# Reviewing an antibody interface with a bacterial UPF0033 protein

The target is a bacterial UPF0033 domain-containing protein, and the sequence used may represent just one domain of it. Its binding site combines acidic loops with a helical surface that carries a hydrophobic patch and several polar and charged residues.

Target sequence: MNGIKPDKVQESVGQACPMPIVHMAKNMRTMSAGQVLEIKADDEGAHADIRSWCEQTGNEFLGEEDAGEYFRYFVRRKA

Starting antibody Fv: VH: QVQLQQSGADLVRPGASVKLSCTASGFTIARYHIHWVKQRPEQGLEWIGRIFPRTGETKYAPKFQDKATLTADTSSNTAYLQLSSLTSEDTAVYYCGRFGLPDSWGQGTTLTVSS VL: DIVMTQSQKLMSTSVGDRVSITCKASQIIEDVVAWYQQKPGQSPKPLIYLASIRQTGVPDRFTGSGSGTDFTLTINNVQSDDLADYFCLQMGNTPYTFGAGTKLELK

The predicted pose of the binder on its target:
């Protein structure tokens, strides 16, 4: 994720889907438009959950990175 | 295509144990939570618990804590539900599943505990 | 444990109608509710995830809505193939809990 620095980091390693989405929704309510949330999760179902949630809510899925034991997901809060 | 194939129907005696299997195709179970659900006509659907196969971490509903044991074998892409000290209350259809997008359920295994 | 209540056990309808099946949580939960369809002898068929997200292949006449404690599955333009049991699942708190179901039948 070149040039992307998250404004907030969500720790979701060990959480079963859909719990990363629950925490993401809560975090997004406290963030300003355009801010970036990084989500760390190891359940690979989180990729589809996060992408679909972004499509339904209008928030922007920026991408993911493999960190070995978990993935890092990056989402931008909509305007 | 994400699929879960469960072992066939089983008839067992009270007091025995049984191990039900759930084999995935179209995805590798290692990094997905696999859930187990019991269904009876009068009691409906009950969540038994879940396992994360890569770590072996489990979570059980309290009523199944002393009844069920969840395990997995990532090399065979298979999750297992072991039920111990069987009684007639264990007669049910048992499902394995992956919740999410997609949400996928196995076809169910009918267990009959006959006195 | 969170109790998911489906107050209507049986609903009668006609082809072309709009039907709303409700599920009420015993406490406020995040919108982590799924909806399933089940026909006799079959495993549950997933319809809705996270209260409002439709599963792949599910017709758009099925919609999920609600938040907090009150969740609804709406079926527009009911078809004869929609005759089944419908139930909700909450995944916000362990143990996960299912509604008792609503049977939809055709008049």
């Amino acid at each position: 994720m070149n040039g992307i620095k998250p404004d907030k980091v969500q720790e979701s390693v060990g959480q079963a889907c859909p719990m990363p989405i629950v925490h993401m929704a809560k975090n997004m309510r406290t963030m300003s438009a355009g801010q970036v949330l990084e989500i760390k999760a190891d359940d690979e179902g989180a990729h589809a959950d996060i992408r679909s949630w972004c499509e339904q809510t209008g928030n922007e899925f920026l991408g993911e990175e493999d960190a070995g034991e978990y993935f890092r997901y990056f989402v931008r809060r909509k305007a | 295509q994400v699929q879960l194939q469960q072992s066939g129907a089983d008839l067992v005696r009270p007091g025995a144990s049984v191990k039900l299997s759930c084999t995935a195709s179209g995805f590798t179970i290692a990094r997905y939570h696999i859930h187990w659900v019991k269904q009876r006509p009068e009691q409906g659907l009950e969540w038994i618990g879940r396992i994360f196969p890569r770590t072996g971490e489990t979570k059980y509903a309290p009523k199944f804590q002393d009844k069920a044991t969840l395990t997995a074998d990532t090399s065979s892409n298979t999750a297992y539900l072991q039920l111990s000290s069987l009684t007639s209350e264990d007669t049910a259809v048992y499902y394995c599943g992956r919740f999410g997008l997609p949400d996928s359920w196995g076809q169910g295994t009918t267990l009959t505990v006959s006195s | 444990d969170i109790v998911m209540t489906q107050s209507q056990k049986l609903m009668s309808t006609s082809v072309g109608d709009r039907v709303s099946i409700t599920c009420k949580a015993s406490q406020i939960i995040e919108d982590v509710v799924a909806w399933y369809q089940q026909k006799p002898g079959q495993s549950p068929k997933p319809l809705i995830y996270l209260a409002s997200i439709r599963q792949t292949g599910v017709p758009d006449r099925f919609t999920g809505s609600g938040s907090g404690t009150d969740f609804t599955l709406t079926i527009n333009n009911v078809q004869s193939d929609d005759l089944a049991d419908y139930f909700c699942l909450q995944m916000g708190n362990t143990p996960y809990t299912f509604g008792a179901g609503t049977k939809l039948e055709l008049k």

All structures and outcomes here are computed rather than measured, so read every effect on binding as a prediction. Numbering runs sequentially along each chain, without an antibody numbering scheme. Each variant is built from and compared with the reference, the best design up to that point.

## The heavy-chain loops and the acidic surface

The first variant changes heavy-chain arginine 54 to tyrosine, leucine 101 to phenylalanine and proline 102 to glutamate. Arg54, in CDR-H2, forms a salt bridge with target Glu69. In CDR-H3, Leu101 rests against target Ala48, while Pro102 has no consistent contact.

Predicted affinity is higher, and this variant becomes the reference. Tyr54 lies against target Glu69 and hydrogen-bonds to it. Phe101 covers target Ala48, Asp49 and Ser52, with a backbone hydrogen bond to Asp49, and Glu102 also reaches Ala48. The broader packing may outweigh two lost salt bridges, from heavy-chain Arg31 to target Glu44 and from light-chain Glu30 to target Arg29, though no single mutation can take the credit.

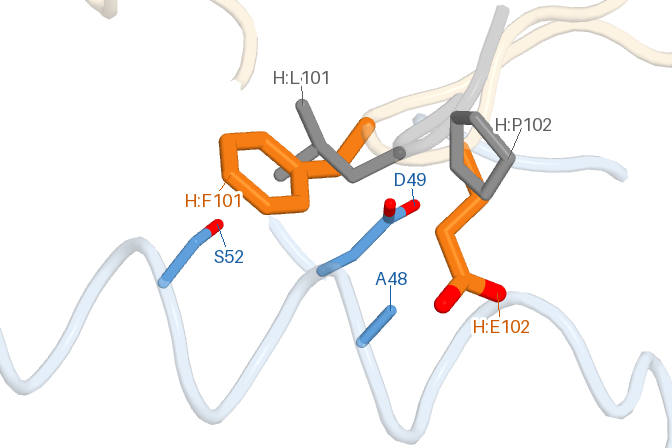
Heavy-chain leucine 101 to phenylalanine and proline 102 to glutamate, with old side chains gray, new ones orange, and target Ala48, Asp49 and Ser52 blue. Only one of the repeated predictions is pictured each time, with dashes for its possible hydrogen bonds; the text follows the consensus of the predictions, so the two can differ.

Next, heavy-chain arginine 31 to lysine and tyrosine 54 to asparagine accompany light-chain isoleucine 53 to tyrosine. Arg31, in CDR-H1, touches target Glu44 and Glu69 and hydrogen-bonds to the backbones of Glu44 and Gly68. Tyr54 engages target Glu69, and Ile53 meets target Gln56. The variant ranks far worse and cannot be placed reliably on the target. Lysine keeps the charge but may miss arginine's hydrogen-bonding geometry, although either other mutation could be responsible.

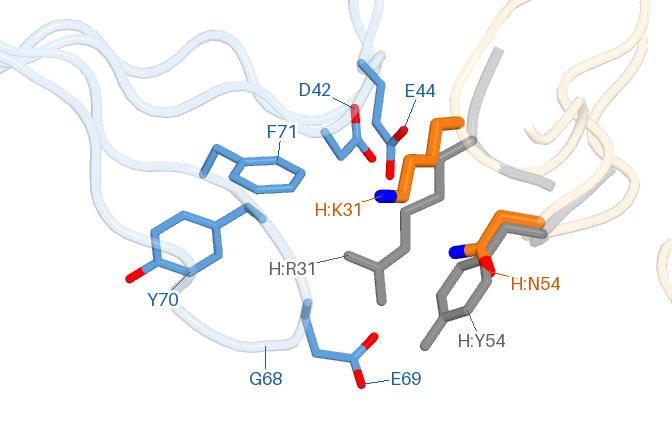
Heavy-chain arginine 31 to lysine and tyrosine 54 to asparagine, overlaid on the reference pose near target Glu44, Gly68 and Glu69.

Heavy-chain histidine 33 to valine replaces a CDR-H1 residue that touches target Ala16 and Asp43, hydrogen-bonding to the latter through both side chain and backbone. The modelled interaction gets much weaker. Valine keeps only the Ala16 contact, and heavy-chain Tyr54 loses its packing against target Glu69. A small nonpolar side chain probably leaves the Asp43 carboxylate without a partner it needs.

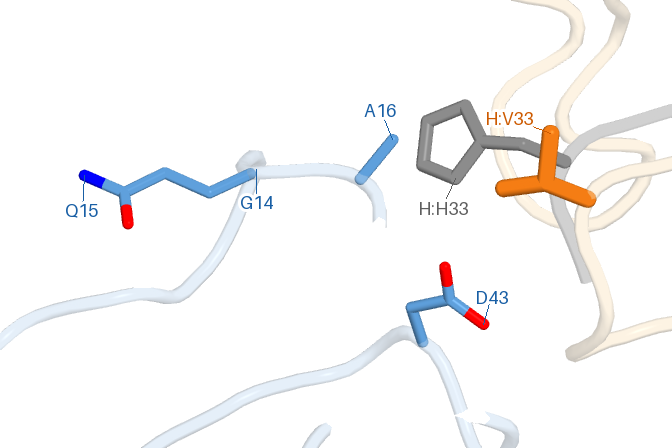
Heavy-chain histidine 33 to valine beside target Ala16 and Asp43.

Another variant combines heavy-chain arginine 50 to tyrosine and tyrosine 54 to aspartate with light-chain tyrosine 49 to glutamate. Arg50 touches target Ala16, and Tyr54 meets target Glu69. Tyr49, a framework residue, lies against target Pro18 and Asp49 and hydrogen-bonds to Asp49. The combination comes out far behind in the prediction, with no dependable binding geometry. Both new carboxylates would face acidic target residues, so repulsion is a plausible cause.

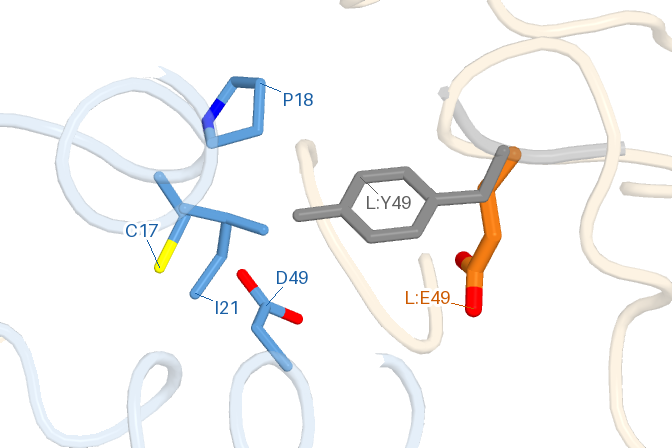
Light-chain tyrosine 49 to glutamate, overlaid on the reference pose near target Pro18 and Asp49.

Heavy-chain tyrosine 54 to glutamate, on its own, replaces the ring that hydrogen-bonds to target Glu69. The mutation is computed to be strongly unfavorable, and the antibody's placement becomes uncertain. Losing the ring's contacts while setting two negative charges side by side is the likely explanation.

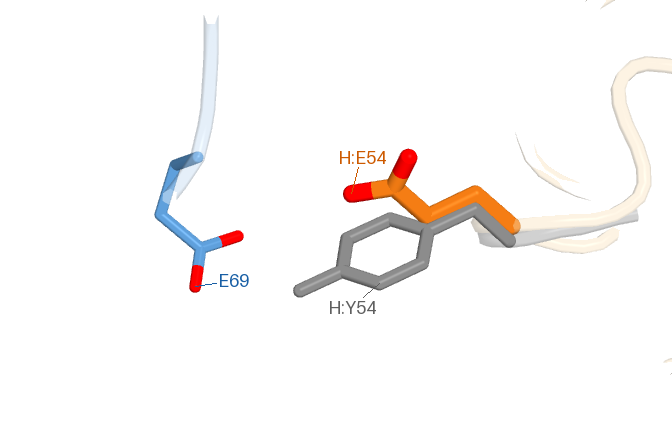
Heavy-chain tyrosine 54 to glutamate, overlaid on the reference pose beside target Glu69.

Heavy-chain arginine 50 to threonine shortens the CDR-H2 side chain that touches target Ala16. Predicted affinity is essentially unchanged, and the reference stays. Threonine makes no lasting contact, which suggests that arginine's reach to Ala16 contributes little.

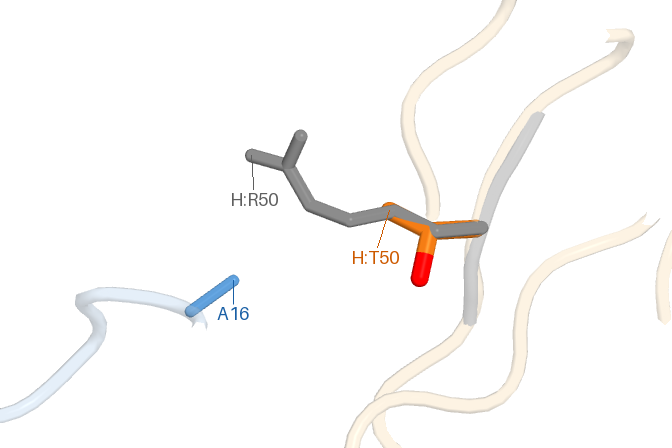
Heavy-chain arginine 50 to threonine beside target Ala16.

## CDR-H3, CDR-H1 and their neighbors

Heavy-chain arginine 31 to asparagine and phenylalanine 101 to histidine come with light-chain leucine 50 to tyrosine. Arg31 spans target Glu44, Gly68 and Glu69, Phe101 covers target Ala48, Asp49 and Ser52, and Leu50 sits on target Pro18 and Ile21. This variant ranks far worse and yields no trustworthy complex. With three separate patches altered, the cause cannot be assigned.

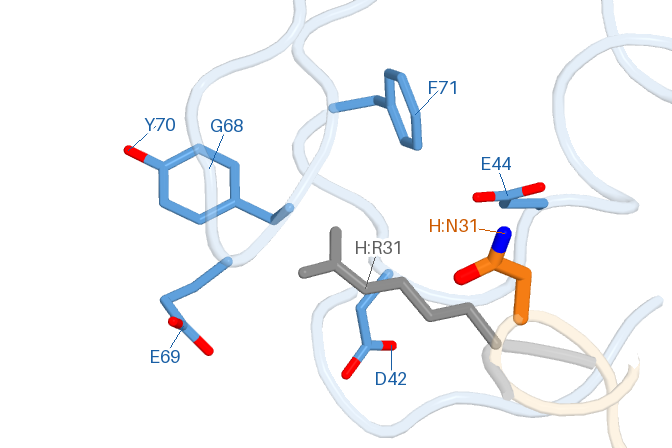
Heavy-chain arginine 31 to asparagine, overlaid on the reference pose near target Glu44, Gly68 and Glu69.

Within CDR-H3, one variant changes heavy-chain glycine 100 to asparagine, phenylalanine 101 to tryptophan and glutamate 102 to tyrosine. Gly100 only grazes target Asp49, Phe101 covers the helix around it, and Glu102 touches target Ala48. Predicted affinity is much lower. The antibody sits differently, with Asn100 brushing target Pro18, Trp101 spread over target Pro18, Ile21, Asp49, Ser52 and Trp53, and Tyr102 on target Ser52 and Gln56. Despite this wide coverage, the backbone hydrogen bond to Asp49 is gone. The enlarged loop may not fit the earlier orientation.

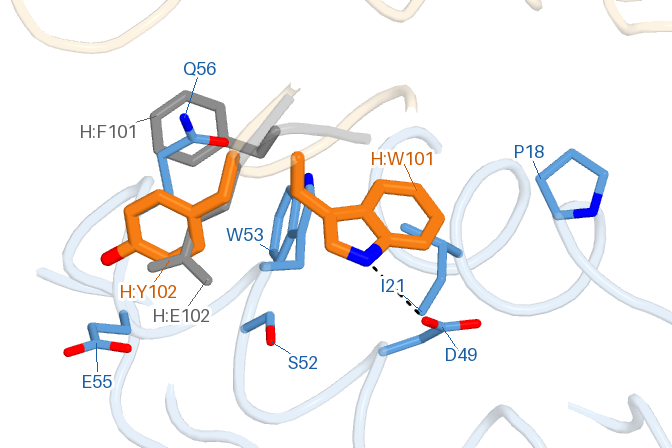
Heavy-chain phenylalanine 101 to tryptophan and glutamate 102 to tyrosine near target Asp49, Ser52, Trp53 and Gln56, with the reference overlaid on the variant's pose.

The next changes are heavy-chain arginine 31 to glutamate, tyrosine 32 to phenylalanine and phenylalanine 52 to valine. Arg31 contacts target Glu44, Gly68 and Glu69, Tyr32 touches target Glu44 and Gly45, and Phe52 covers target Asp42 and Asp43. In the prediction this set falls far behind, leaving the binding mode unresolved. Glutamate would plausibly be repelled here, and valine would offer less packing surface.

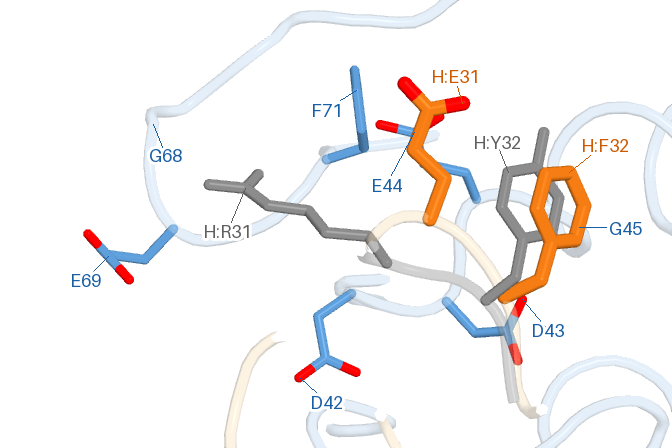
Heavy-chain arginine 31 to glutamate and tyrosine 32 to phenylalanine, overlaid on the reference pose near target Glu44, Gly45 and Glu69.

## The light chain and the helical surface

Light-chain isoleucine 53 to phenylalanine alters a CDR-L2 residue that touches target Gln56. The modelled interaction gets stronger, and the mutation joins the reference. Phe53 reaches target Trp53 and Thr57 as well as Gln56, so the larger ring probably fills this surface better. The gain comes despite three heavy-chain losses: Arg31 packing with target Glu69, Phe101 packing with target Ala48, and the His33 backbone hydrogen bond to target Asp43.

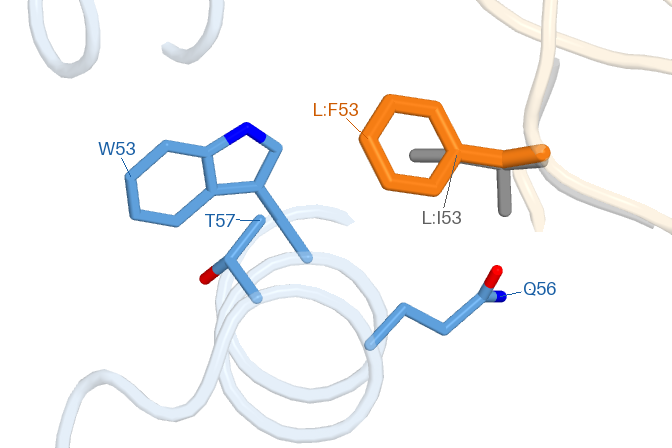
Light-chain isoleucine 53 to phenylalanine beside target Trp53, Gln56 and Thr57.

Heavy-chain tyrosine 54 to serine is then paired with light-chain leucine 50 to phenylalanine and glycine 92 to serine. Tyr54 engages target Glu69, Leu50 covers target Pro18 and Ile21, and Gly92 skims target Met19. The variant ranks worse. In a changed pose, Phe50 adds target Val22 to its contacts, but neither serine holds onto the target. Losing the Glu69 interaction may cost more than the extra packing returns.

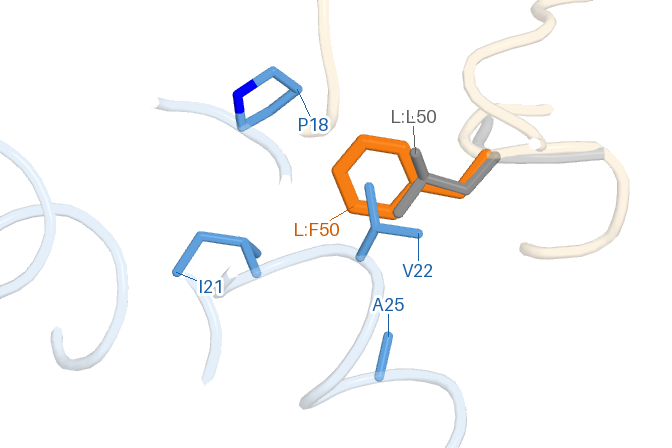
Light-chain leucine 50 to phenylalanine near target Pro18, Ile21 and Val22, with the reference overlaid on the variant's pose.

Another variant changes heavy-chain arginine 31 to tyrosine and tyrosine 32 to phenylalanine, plus light-chain leucine 50 to histidine. Arg31 hydrogen-bonds to target Glu44 and Gly68, Tyr32 rests on target Glu44 and Gly45, and Leu50 on target Pro18 and Ile21. The set is computed to be highly unfavorable, and no reliable arrangement emerges. Removing a positive charge near the acidic loops could contribute, as could putting a polar ring on the hydrophobic patch.

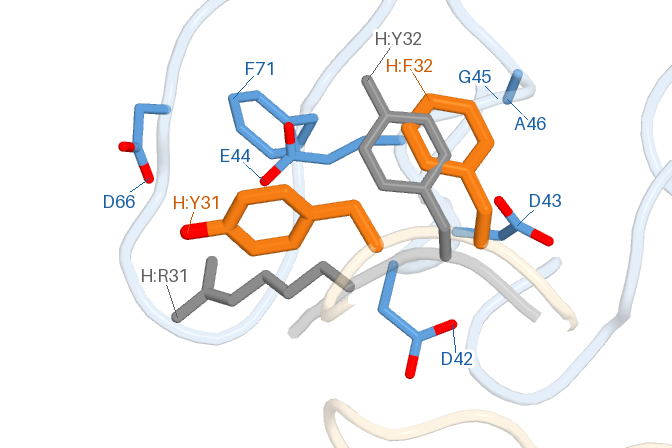
Heavy-chain arginine 31 to tyrosine and tyrosine 32 to phenylalanine, overlaid on the reference pose near target Asp43, Glu44 and Gly45.

Light-chain aspartate 31 to lysine, glycine 92 to leucine and asparagine 93 to glutamine alter CDR-L1 and CDR-L3. Of the old residues, only Gly92 makes even a glancing contact, with target Met19. This variant comes out ahead in the prediction, and all three mutations are carried forward. Leu92 now nestles against Met19, while Lys31 and Gln93 have no stable target partner. Light-chain Val32 regains contact with target Val22, and heavy-chain His33 recovers its backbone hydrogen bond to target Asp43. Hydrophobic packing by leucine is the most visible explanation, but its effect is not isolated.

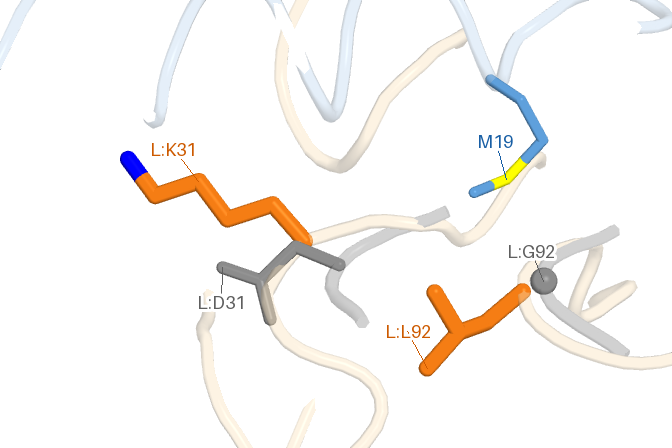
Light-chain glycine 92 to leucine and aspartate 31 to lysine, shown with target Met19.

## Charged and aromatic contacts across both chains

Heavy-chain arginine 50 to glutamate, phenylalanine 52 to lysine and phenylalanine 101 to arginine come together. Arg50 touches target Ala16, Phe52 covers target Asp42 and Asp43, and Phe101 covers target Ala48, Asp49 and Ser52. Predicted affinity is far lower. Lys52 forms a salt bridge with Asp42 but leaves Asp43, Glu50 scarcely reaches Ala16, and Arg101 keeps its predecessor's contacts. Heavy-chain Tyr54 also loses target Glu69, and Arg31 stops packing against target Glu44. One new charge pair apparently cannot repay a looser fit across these loops.

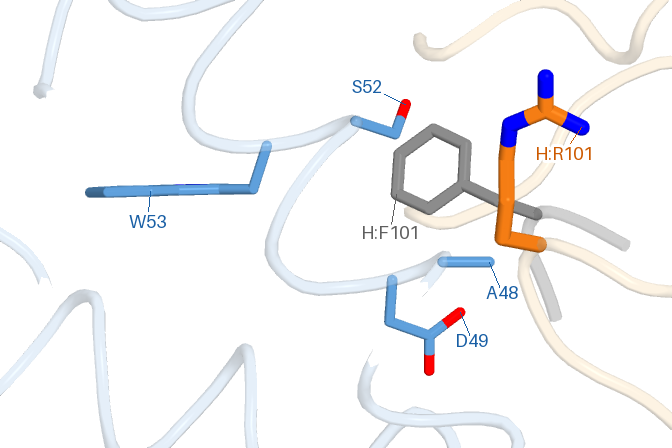
Heavy-chain phenylalanine 101 to arginine beside target Ala48, Asp49 and Ser52.

Next come heavy-chain tyrosine 32 to glutamate and phenylalanine 52 to leucine, with light-chain leucine 50 to phenylalanine. The two old aromatics cover target Asp42 through Gly45, and Leu50 touches target Pro18 and Ile21. The modelled interaction becomes much weaker. Glu32 lies close to target Glu44, probably repelling it, and Leu52 only brushes target Asp42. Phe50 trades target Pro18 for Val22 and Trp53, while light-chain Val32 loses Val22. Heavy-chain His33 and Phe101 also give up some contact, suggesting a widespread disturbance.

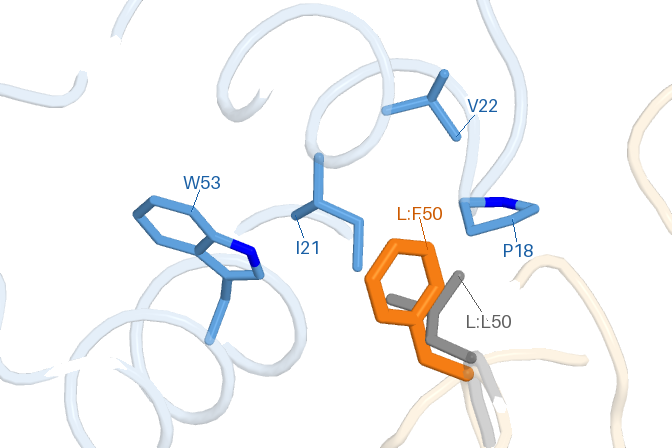
Light-chain leucine 50 to phenylalanine among target Pro18, Ile21, Val22 and Trp53.

Light-chain glutamate 30 to serine replaces the CDR-L1 residue that forms a salt bridge with target Lys26. It ranks far worse, and the model finds no convincing placement. Since this is the only mutation, the charge pair is likely an important anchor.

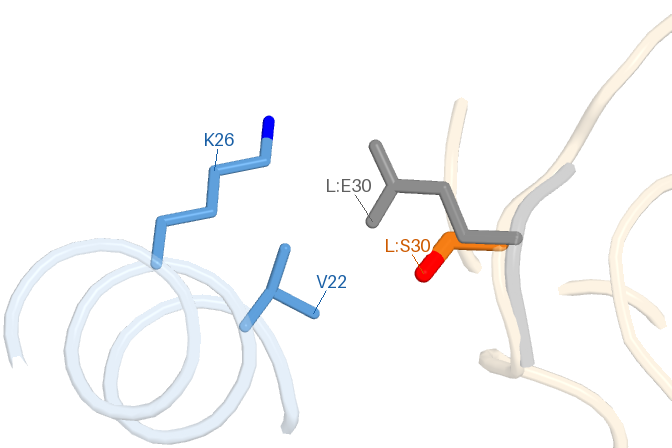
Light-chain glutamate 30 to serine, overlaid on the reference pose near target Val22 and Lys26.

Heavy-chain glutamate 102 to proline restores a starting residue, alongside light-chain tyrosine 49 to phenylalanine and leucine 50 to threonine. Glu102 touches target Ala48, Tyr49 meets target Pro18 and hydrogen-bonds to Asp49, and Leu50 covers target Pro18 and Ile21. The prediction puts this variant far behind. Pro102 loses contact, and Phe49 leaves Asp49 to lie against target Cys17, Pro18 and Ile21. Thr50 keeps leucine's partners. The missing tyrosine hydroxyl is one plausible cause among the three changes.

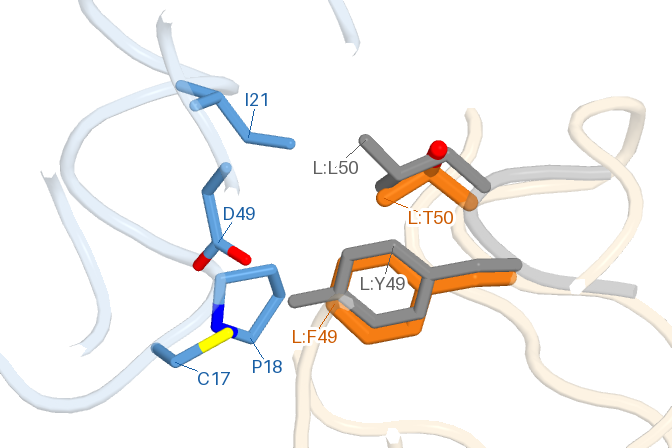
Light-chain tyrosine 49 to phenylalanine and leucine 50 to threonine near target Cys17, Pro18, Ile21 and Asp49.

A further variant changes heavy-chain arginine 50 to histidine, phenylalanine 52 to tyrosine and phenylalanine 101 to aspartate. Arg50 meets target Ala16, Phe52 lies on target Asp42 and Asp43, and Phe101 on the helix around target Asp49. The result is computed to be very unfavorable. His50 hardly reaches Ala16, and Tyr52 gains a hydrogen bond to the Asp42 backbone but loses Asp43. Asp101 hydrogen-bonds to target Ser52 yet stays beside Asp49, while light-chain Tyr49 abandons target Pro18 and Asp49 for Ser52. Crowding two carboxylates together may upset this network.

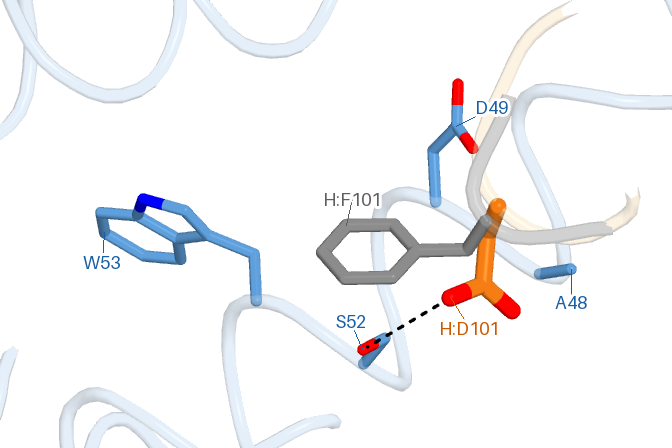
Heavy-chain phenylalanine 101 to aspartate beside target Ala48, Asp49 and Ser52.

## The interface as a whole

The best design carries heavy-chain Tyr54, Phe101 and Glu102 with light-chain Lys31, Phe53, Leu92 and Gln93. It ranks far better than the start, and its interface is predicted with confidence.

Final sequence: VH: QVQLQQSGADLVRPGASVKLSCTASGFTIARYHIHWVKQRPEQGLEWIGRIFPYTGETKYAPKFQDKATLTADTSSNTAYLQLSSLTSEDTAVYYCGRFGFEDSWGQGTTLTVSS VL: DIVMTQSQKLMSTSVGDRVSITCKASQIIEKVVAWYQQKPGQSPKPLIYLASFRQTGVPDRFTGSGSGTDFTLTINNVQSDDLADYFCLQMLQTPYTFGAGTKLELK

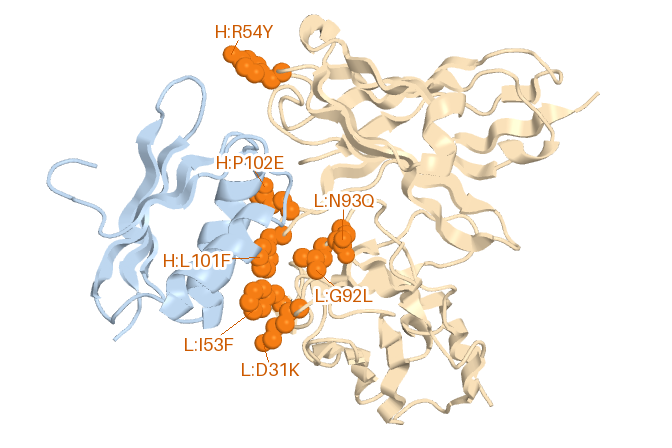
The final complex, with the target pale blue, the antibody pale orange and side chains that differ from the start as orange spheres.

At the acidic loops, the predictions favor hydrogen-bond donors and rings: heavy-chain His33 at target Asp43 and Tyr54 at target Glu69, each supported by a single mutation. Heavy-chain Arg31, Tyr32 and Phe52 also appear worth keeping, though they are only changed in combinations. Heavy-chain position 50 tolerates threonine.

On the helical surface, single mutations support a light-chain carboxylate at position 30 facing target Lys26 and a light-chain phenylalanine at position 53 against target Trp53 and Gln56. Combined mutations point to heavy-chain Phe101 and light-chain Tyr49 around target Asp49, and to light-chain leucines at positions 50 and 92 over target Pro18, Ile21 and Met19.

The predictions disfavor new acidic side chains facing target Glu44, Asp49 or Glu69, as well as wholesale enlargement of CDR-H3. They favor adding hydrophobic packing along the helices while preserving the polar anchors at target Lys26, Asp43, Asp49 and Glu69.